Nanobody mutations against a lupin HMA domain

The surface that the nanobody covered on its target, an HMA domain-containing protein from Lupinus, was made up of one side of a helix, a neighbouring strand and the loop between them. All structures here were computed, as was every judgement of whether a mutation raised, lowered or preserved binding; nothing was measured. Residues are numbered sequentially along each chain, without an antibody numbering scheme.

Target sequence: MKLKIVIKVAMHCPKCRTKAFQIVASANGVTSVGLEGEEKDKVIVIGDGVDPVKLVNCLRKKVGKSDIITLAEAK

Starting nanobody: QVQLVESGGGLVQSGDSLRLSCTASGRIDSSYIMGWYRQAPGKRRELVADILYSGFALYADSVKGRFTISRDNTKDTVYLQMNSLKPEDTAVYYCNAFNLRTDEEYWGKGTQVTVSS

In the starting model, the binder's CDR1 and CDR2 gathered around Phe21 on the target helix, with CDR2 extending onto the strand. CDR3 lay along the helix, meeting the target's Lys15, Thr18, Lys19 and Gln22. Each round mutated the best design so far, initially this one.

With Glu105Asp, in the first round, predicted binding came out about equal to that of the starting design. Both acids at this CDR3 position packed against the target's Lys15 and formed a salt bridge with it, so shortening the side chain made little apparent difference. The mutation was not kept.

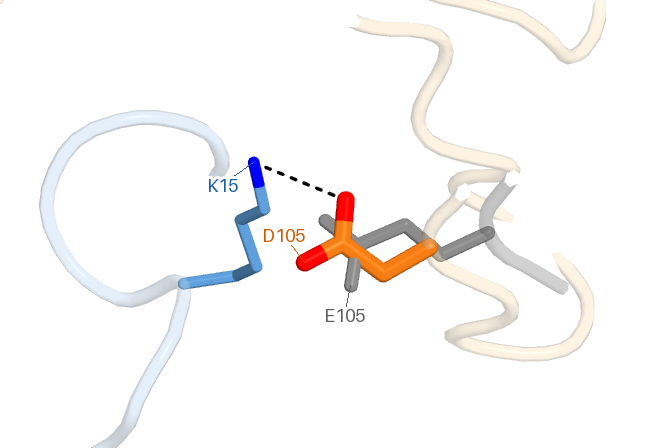
Glu105Asp beside the target's Lys15, with the old side chain in gray, the new one in orange and target residues in blue. Only one of the repeated predictions is pictured each time, with dashes for its possible hydrogen bonds; the text goes by what most predictions agree on, which may be fewer bonds.

The Asp103Tyr variant of round two was predicted to bind far less strongly and was dropped. Asp103, in CDR3, had formed a salt bridge with the target's Lys19, whereas the variant could not be placed reliably on the target. Trading that charge pair for a bulky neutral ring was a likely cause.

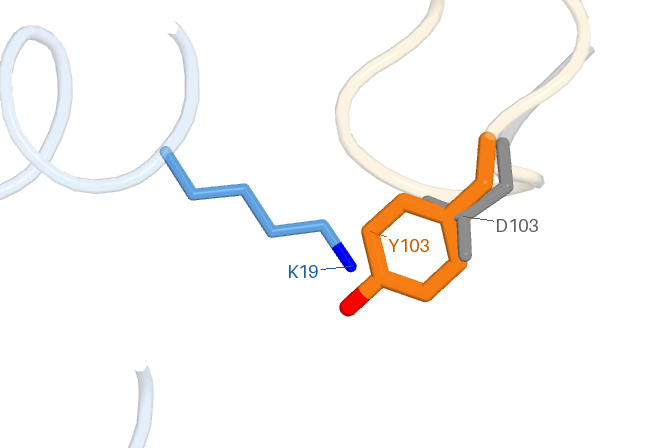
Asp103Tyr, laid onto the earlier design's pose, with the target's Lys19.

With Ile33His, in round three, the binder was expected to grip the target far worse. Ile33, in CDR1, had packed against the target's Thr18 and Phe21. The histidine variant yielded no dependable complex, perhaps because a polar ring fitted poorly where an aliphatic side chain had been. Isoleucine stayed.

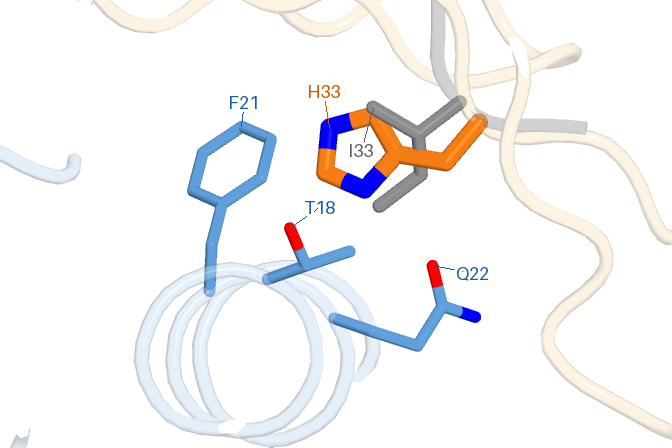
Ile33His with the target's Thr18, Phe21 and Gln22.

Round four combined Leu58Tyr + Phe98Tyr, and computed binding came out far weaker. The binder's Leu58, in CDR2, had bridged the target's Phe21 and strand residues Val33, Gly34 and Leu35, while Phe98, in CDR3, had rested on Lys15 and Thr18. No convincing bound arrangement emerged. Extra bulk or a buried hydroxyl at either site could have been responsible, and both mutations were discarded.

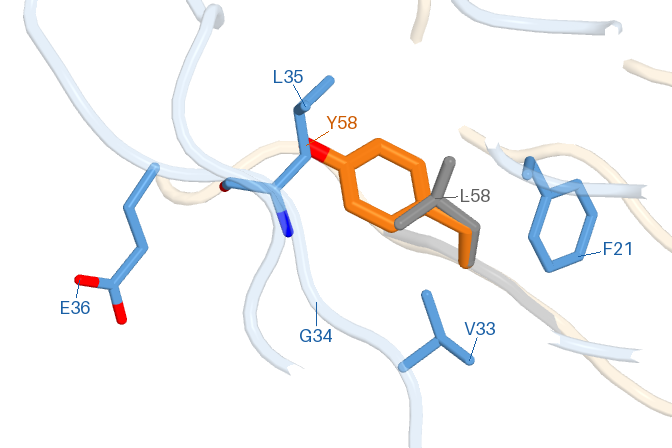
Leu58Tyr, laid onto the earlier design's pose, with the target's Phe21 and Val33 through Glu36.

The Glu105Met variant of round five was predicted to bind more strongly and became the best design so far. Methionine gave up the salt bridge to the target's Lys15 but still packed against that residue, and it also reached Pro14. The binder's framework residues Tyr37 and Trp107 gained contact with Pro14 too, and its Ile33 reached Gln22. A nonpolar cluster around the proline and the lysine's hydrocarbon stem seemed to be worth more than an exposed charge pair.

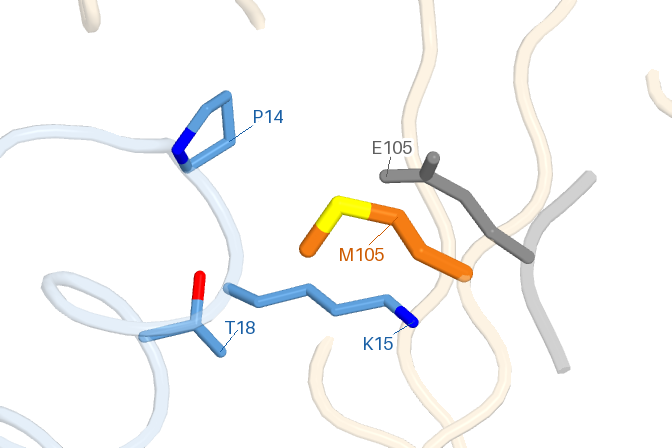
Glu105Met with the target's Pro14, Lys15 and Thr18.

With Asp50Tyr + Asp103Thr, in round six, the modelled grip was far worse, and the pair was rejected. The binder's Asp50, in CDR2, had packed on the target's Phe21, and Asp103 had combined its Lys19 salt bridge with a backbone hydrogen bond to Lys15. The variant's position on the target was uncertain. Losing the acid at 103 would fit round two, but a tyrosine crowding Phe21 could not be excluded.

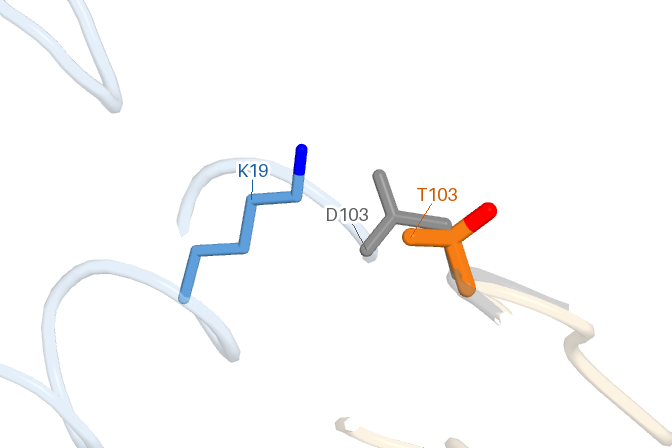
Asp103Thr, laid onto the earlier design's pose, with the target's Lys19.

Round seven brought Phe98Leu + Met105Phe, and predicted binding came out level with the best design so far. Leucine at 98 kept the target's Lys15 and Thr18 but lost the contact that phenylalanine had by then made with Lys19. Phenylalanine at 105 covered Pro14 and Lys15 as methionine had, and the binder's Asp103 gained a salt bridge to Lys15. These nonpolar swaps appeared tolerable together, though a gain might have masked a loss. Neither was carried forward.

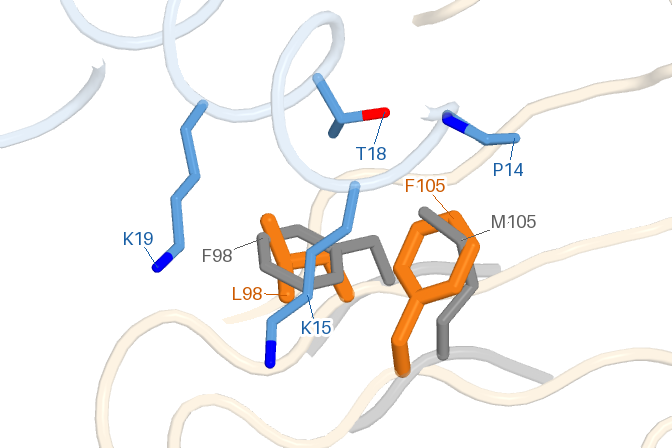
Phe98Leu + Met105Phe with the target's Pro14, Lys15, Thr18 and Lys19.

The Ile51Val variant of round eight was computed to bind about as strongly as the best design so far. Either side chain at this CDR2 position only grazed the target's Phe21, so little was at stake. A new hydrogen bond between the backbones of the binder's Asp61 and the target's Leu35 brought no evident benefit, and Ile51 was retained.

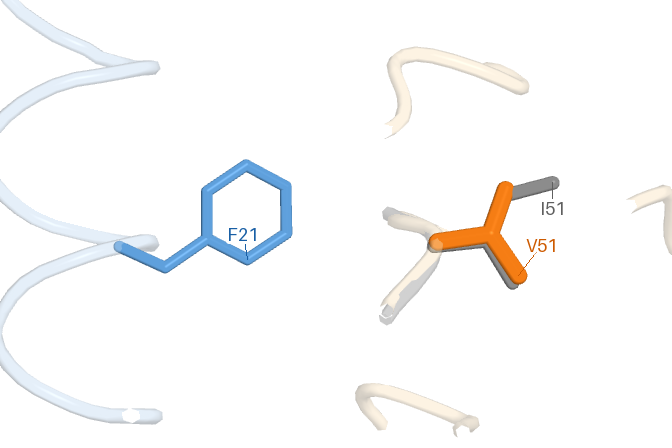
Ile51Val with the target's Phe21.

With Leu52Trp + Leu58Tyr, in round nine, the binder was predicted to hold the target far less well. Both CDR2 leucines had packed on the target's Phe21, with Leu58 also lying along the strand. The variant had no trustworthy pose and was dropped. The larger rings may have overfilled the space around Phe21; Leu58Tyr was shared with round four but was never tested alone.

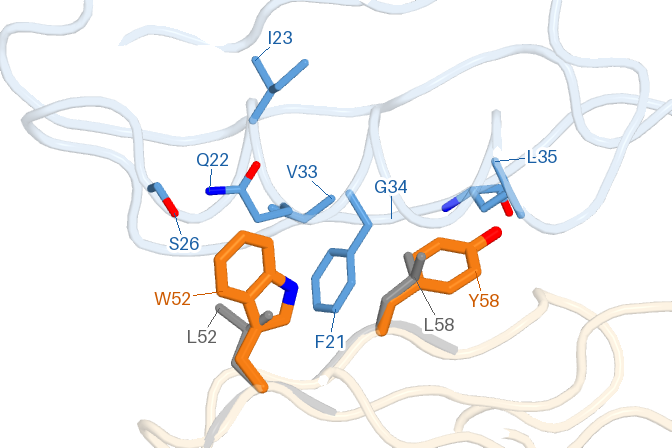
Leu52Trp + Leu58Tyr, laid onto the earlier design's pose, with target residues including Phe21, Gln22, Val33 and Leu35.

Round ten paired Tyr59Ile + Leu100Phe, and predicted binding came out stronger, making this the best design so far. In CDR2, Tyr59 had only brushed the target's Leu35, and isoleucine made no lasting contact. In CDR3, phenylalanine packed on the target's Gln22 as leucine had. A broader face against the glutamine might have helped, but the contacts did not explain the gain, and neither mutation could be credited separately.

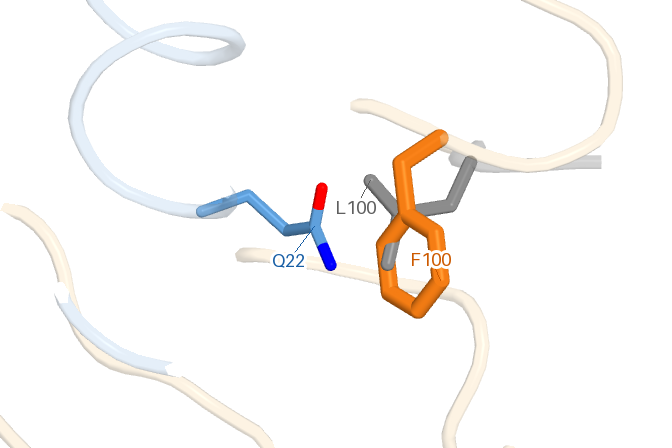
Leu100Phe with the target's Gln22.

The Met105Glu variant of round eleven was expected to bind less strongly, so methionine stayed. Glutamate restored the salt bridge to the target's Lys15 but did not reach Pro14. The binder also lost the contacts of Tyr37 with Pro14 and Ile33 with Phe21, along with Asp103's backbone hydrogen bond to Lys15. A new contact between its Leu52 and the target's Gln22 apparently did not compensate.

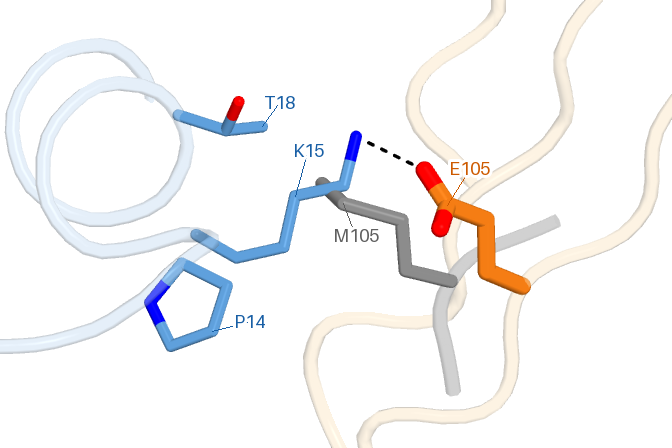
Met105Glu with the target's Pro14, Lys15 and Thr18.

With Ile33Ser + Phe98Glu, in round twelve, the computed grip was far worse, and neither mutation was kept. Between them, the binder's Ile33 and Phe98 had covered the target helix at Lys15, Thr18, Lys19, Phe21 and Gln22. The variant gave no credible complex. Although an acid near two lysines might look attractive, the pair removed much nonpolar surface, which probably mattered more.

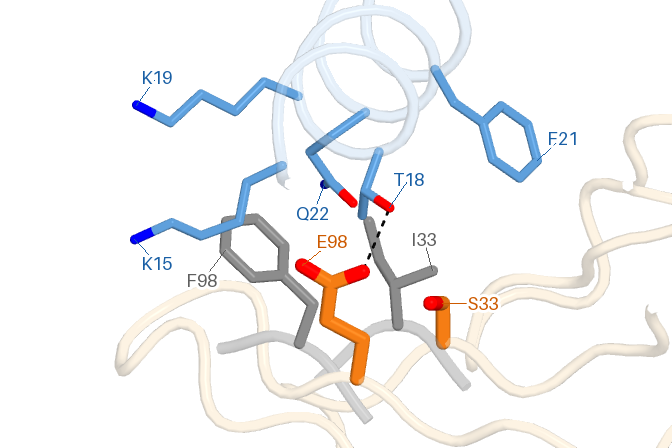
Ile33Ser + Phe98Glu with the target's Lys15, Thr18, Lys19, Phe21 and Gln22.

With Phe56Ile, in round thirteen, predicted binding came out far weaker. The CDR2 phenylalanine had stretched from the target's Phe21 and Ala25 on the helix, across Val30 in the loop, to Thr31, Ser32 and Val33 on the strand. Isoleucine only skimmed Phe21, Ala25 and Val30, suggesting that nonpolar character could not replace the reach of a flat ring. It was rejected.

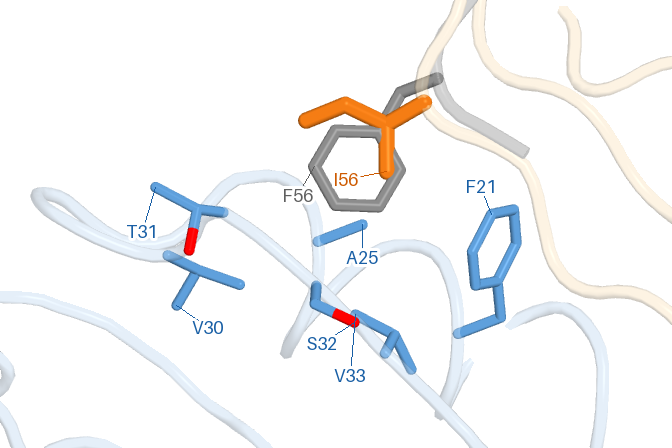
Phe56Ile with the target's Phe21, Ala25 and Val30 through Val33.

The Phe56Lys variant of round fourteen was predicted to bind less strongly than the best design so far. Lysine packed on the target's Ala25 and hydrogen-bonded to the backbone of Ala25 and Val30, but left Phe21 and the strand. Those bonds may explain why the setback was smaller than with isoleucine. Phe56 remained.

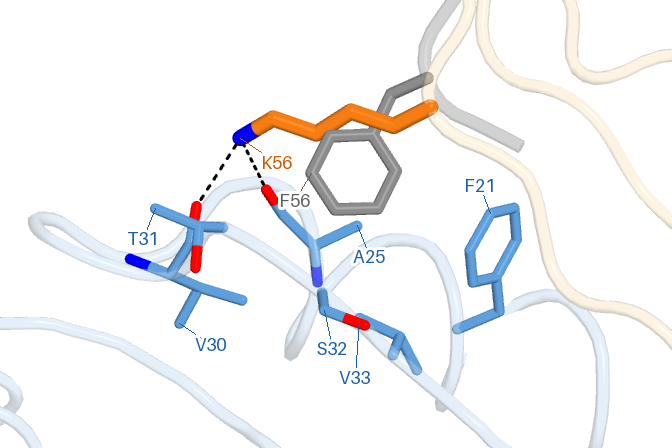
Phe56Lys with the target's Phe21, Ala25 and Val30 through Val33.

With Leu52Ile + Leu58Pro, in round fifteen, the binder was modelled as gripping far worse, and the pair was set aside. The leucines had packed on the target's Phe21 and, for Leu58, the strand, but the variant could not be positioned with confidence. Proline may have distorted the CDR2 backbone, or isoleucine's different branching may have fitted poorly against Phe21.

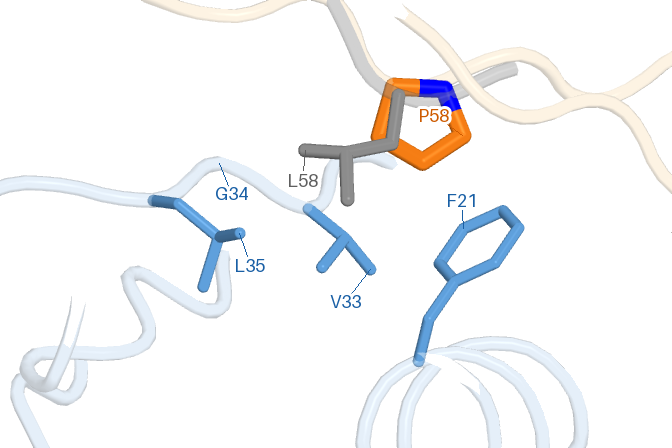
Leu58Pro, laid onto the earlier design's pose, with the target's Phe21, Val33, Gly34 and Leu35.

With Ile33Val, in round sixteen, computed binding came out stronger, and the variant became the best design so far. Valine kept isoleucine's packing on the target's Thr18, Phe21 and Gln22, while the binder's Leu52 gained contact with Gln22. A slightly smaller nonpolar side chain may have let the loops settle closer to the helix, consistent with the poor showing of the histidine and serine variants.

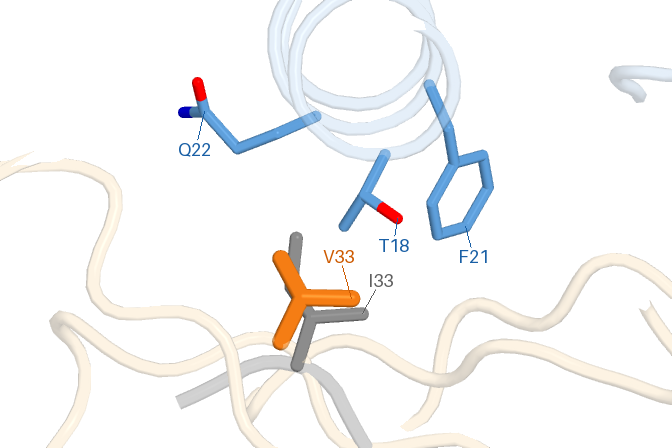
Ile33Val with the target's Thr18, Phe21 and Gln22.

Round seventeen applied Met105Glu to this new background, and the variant was predicted to bind less strongly. Methionine had by now packed on the target's Pro14, Lys15 and Thr18, whereas glutamate held only Lys15, through packing and a salt bridge. The binder's Trp107 also lost Pro14, and its Leu58 lost the target's Val33. Nonpolar coverage again seemed preferable, and Met105 was kept.

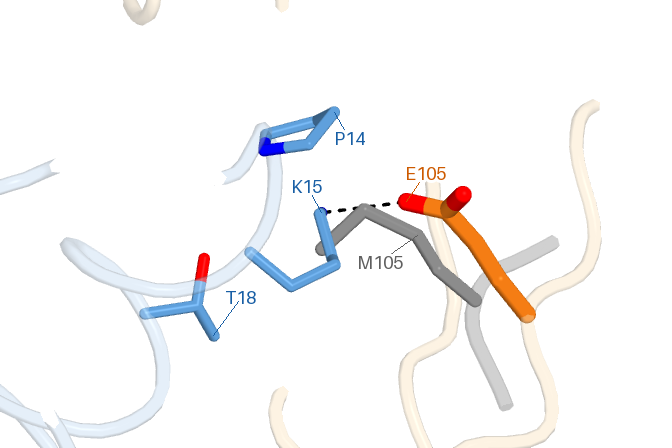
Met105Glu with the target's Pro14, Lys15 and Thr18.

With Phe56Ile, in round eighteen, the expected grip was worse than for the best design so far. Isoleucine packed only on the target's Ala25, giving up the ring's spread over Phe21, the loop and the strand. The drop was milder than in round thirteen, but Phe56 again stayed.

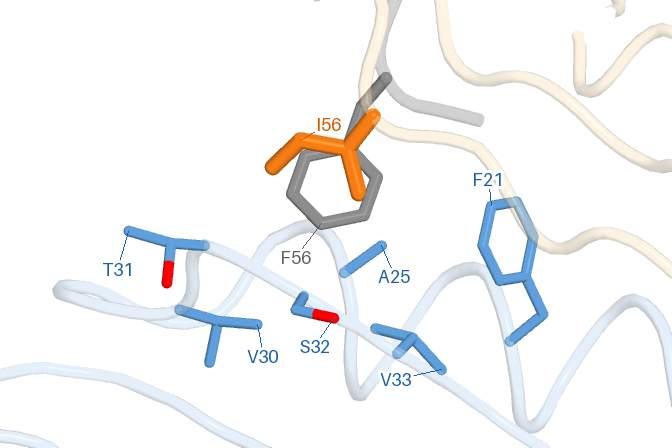
Phe56Ile with the target's Phe21, Ala25 and Val30 through Val33.

The best design overall came from round sixteen and carried Ile33Val + Tyr59Ile + Leu100Phe + Glu105Met. It was predicted to bind far better than the starting nanobody, and its interface was modelled with confidence.

Final nanobody: QVQLVESGGGLVQSGDSLRLSCTASGRIDSSYVMGWYRQAPGKRRELVADILYSGFALIADSVKGRFTISRDNTKDTVYLQMNSLKPEDTAVYYCNAFNFRTDEMYWGKGTQVTVSS

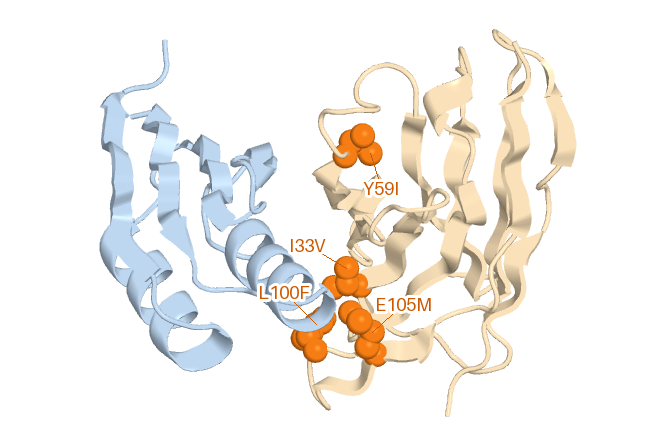
The whole final complex, with the target in pale blue, the binder in pale orange and the side chains that differ from the start as orange spheres.

Taken together, the predictions favored close nonpolar packing around the target's Phe21 and along its helix. On the binder, this meant an aromatic ring at 56 spanning helix, loop and strand, and a compact aliphatic residue at 33, with valine the best tried. Leucines at 52 and 58 and Asp50 completed the surroundings of Phe21, although their replacements were only tested in pairs. Further along, the models favored a nonpolar side chain at 98 over the target's Lys15 and Thr18, and methionine at 105 covering Pro14 with Tyr37 and Trp107. Asp103, facing the target's Lys19, was the charge that appeared most worth preserving. Phe100 against the target's Gln22 was favored, but only jointly with Ile59.

The predictions argued against polar residues at binder position 33, replacing the ring at 56, removing the acid at 103, and choosing an acid at 105 merely because a lysine was nearby. With less certainty, they also disfavored larger rings at 50, 52 and 58, proline at 58 and polar groups at 98.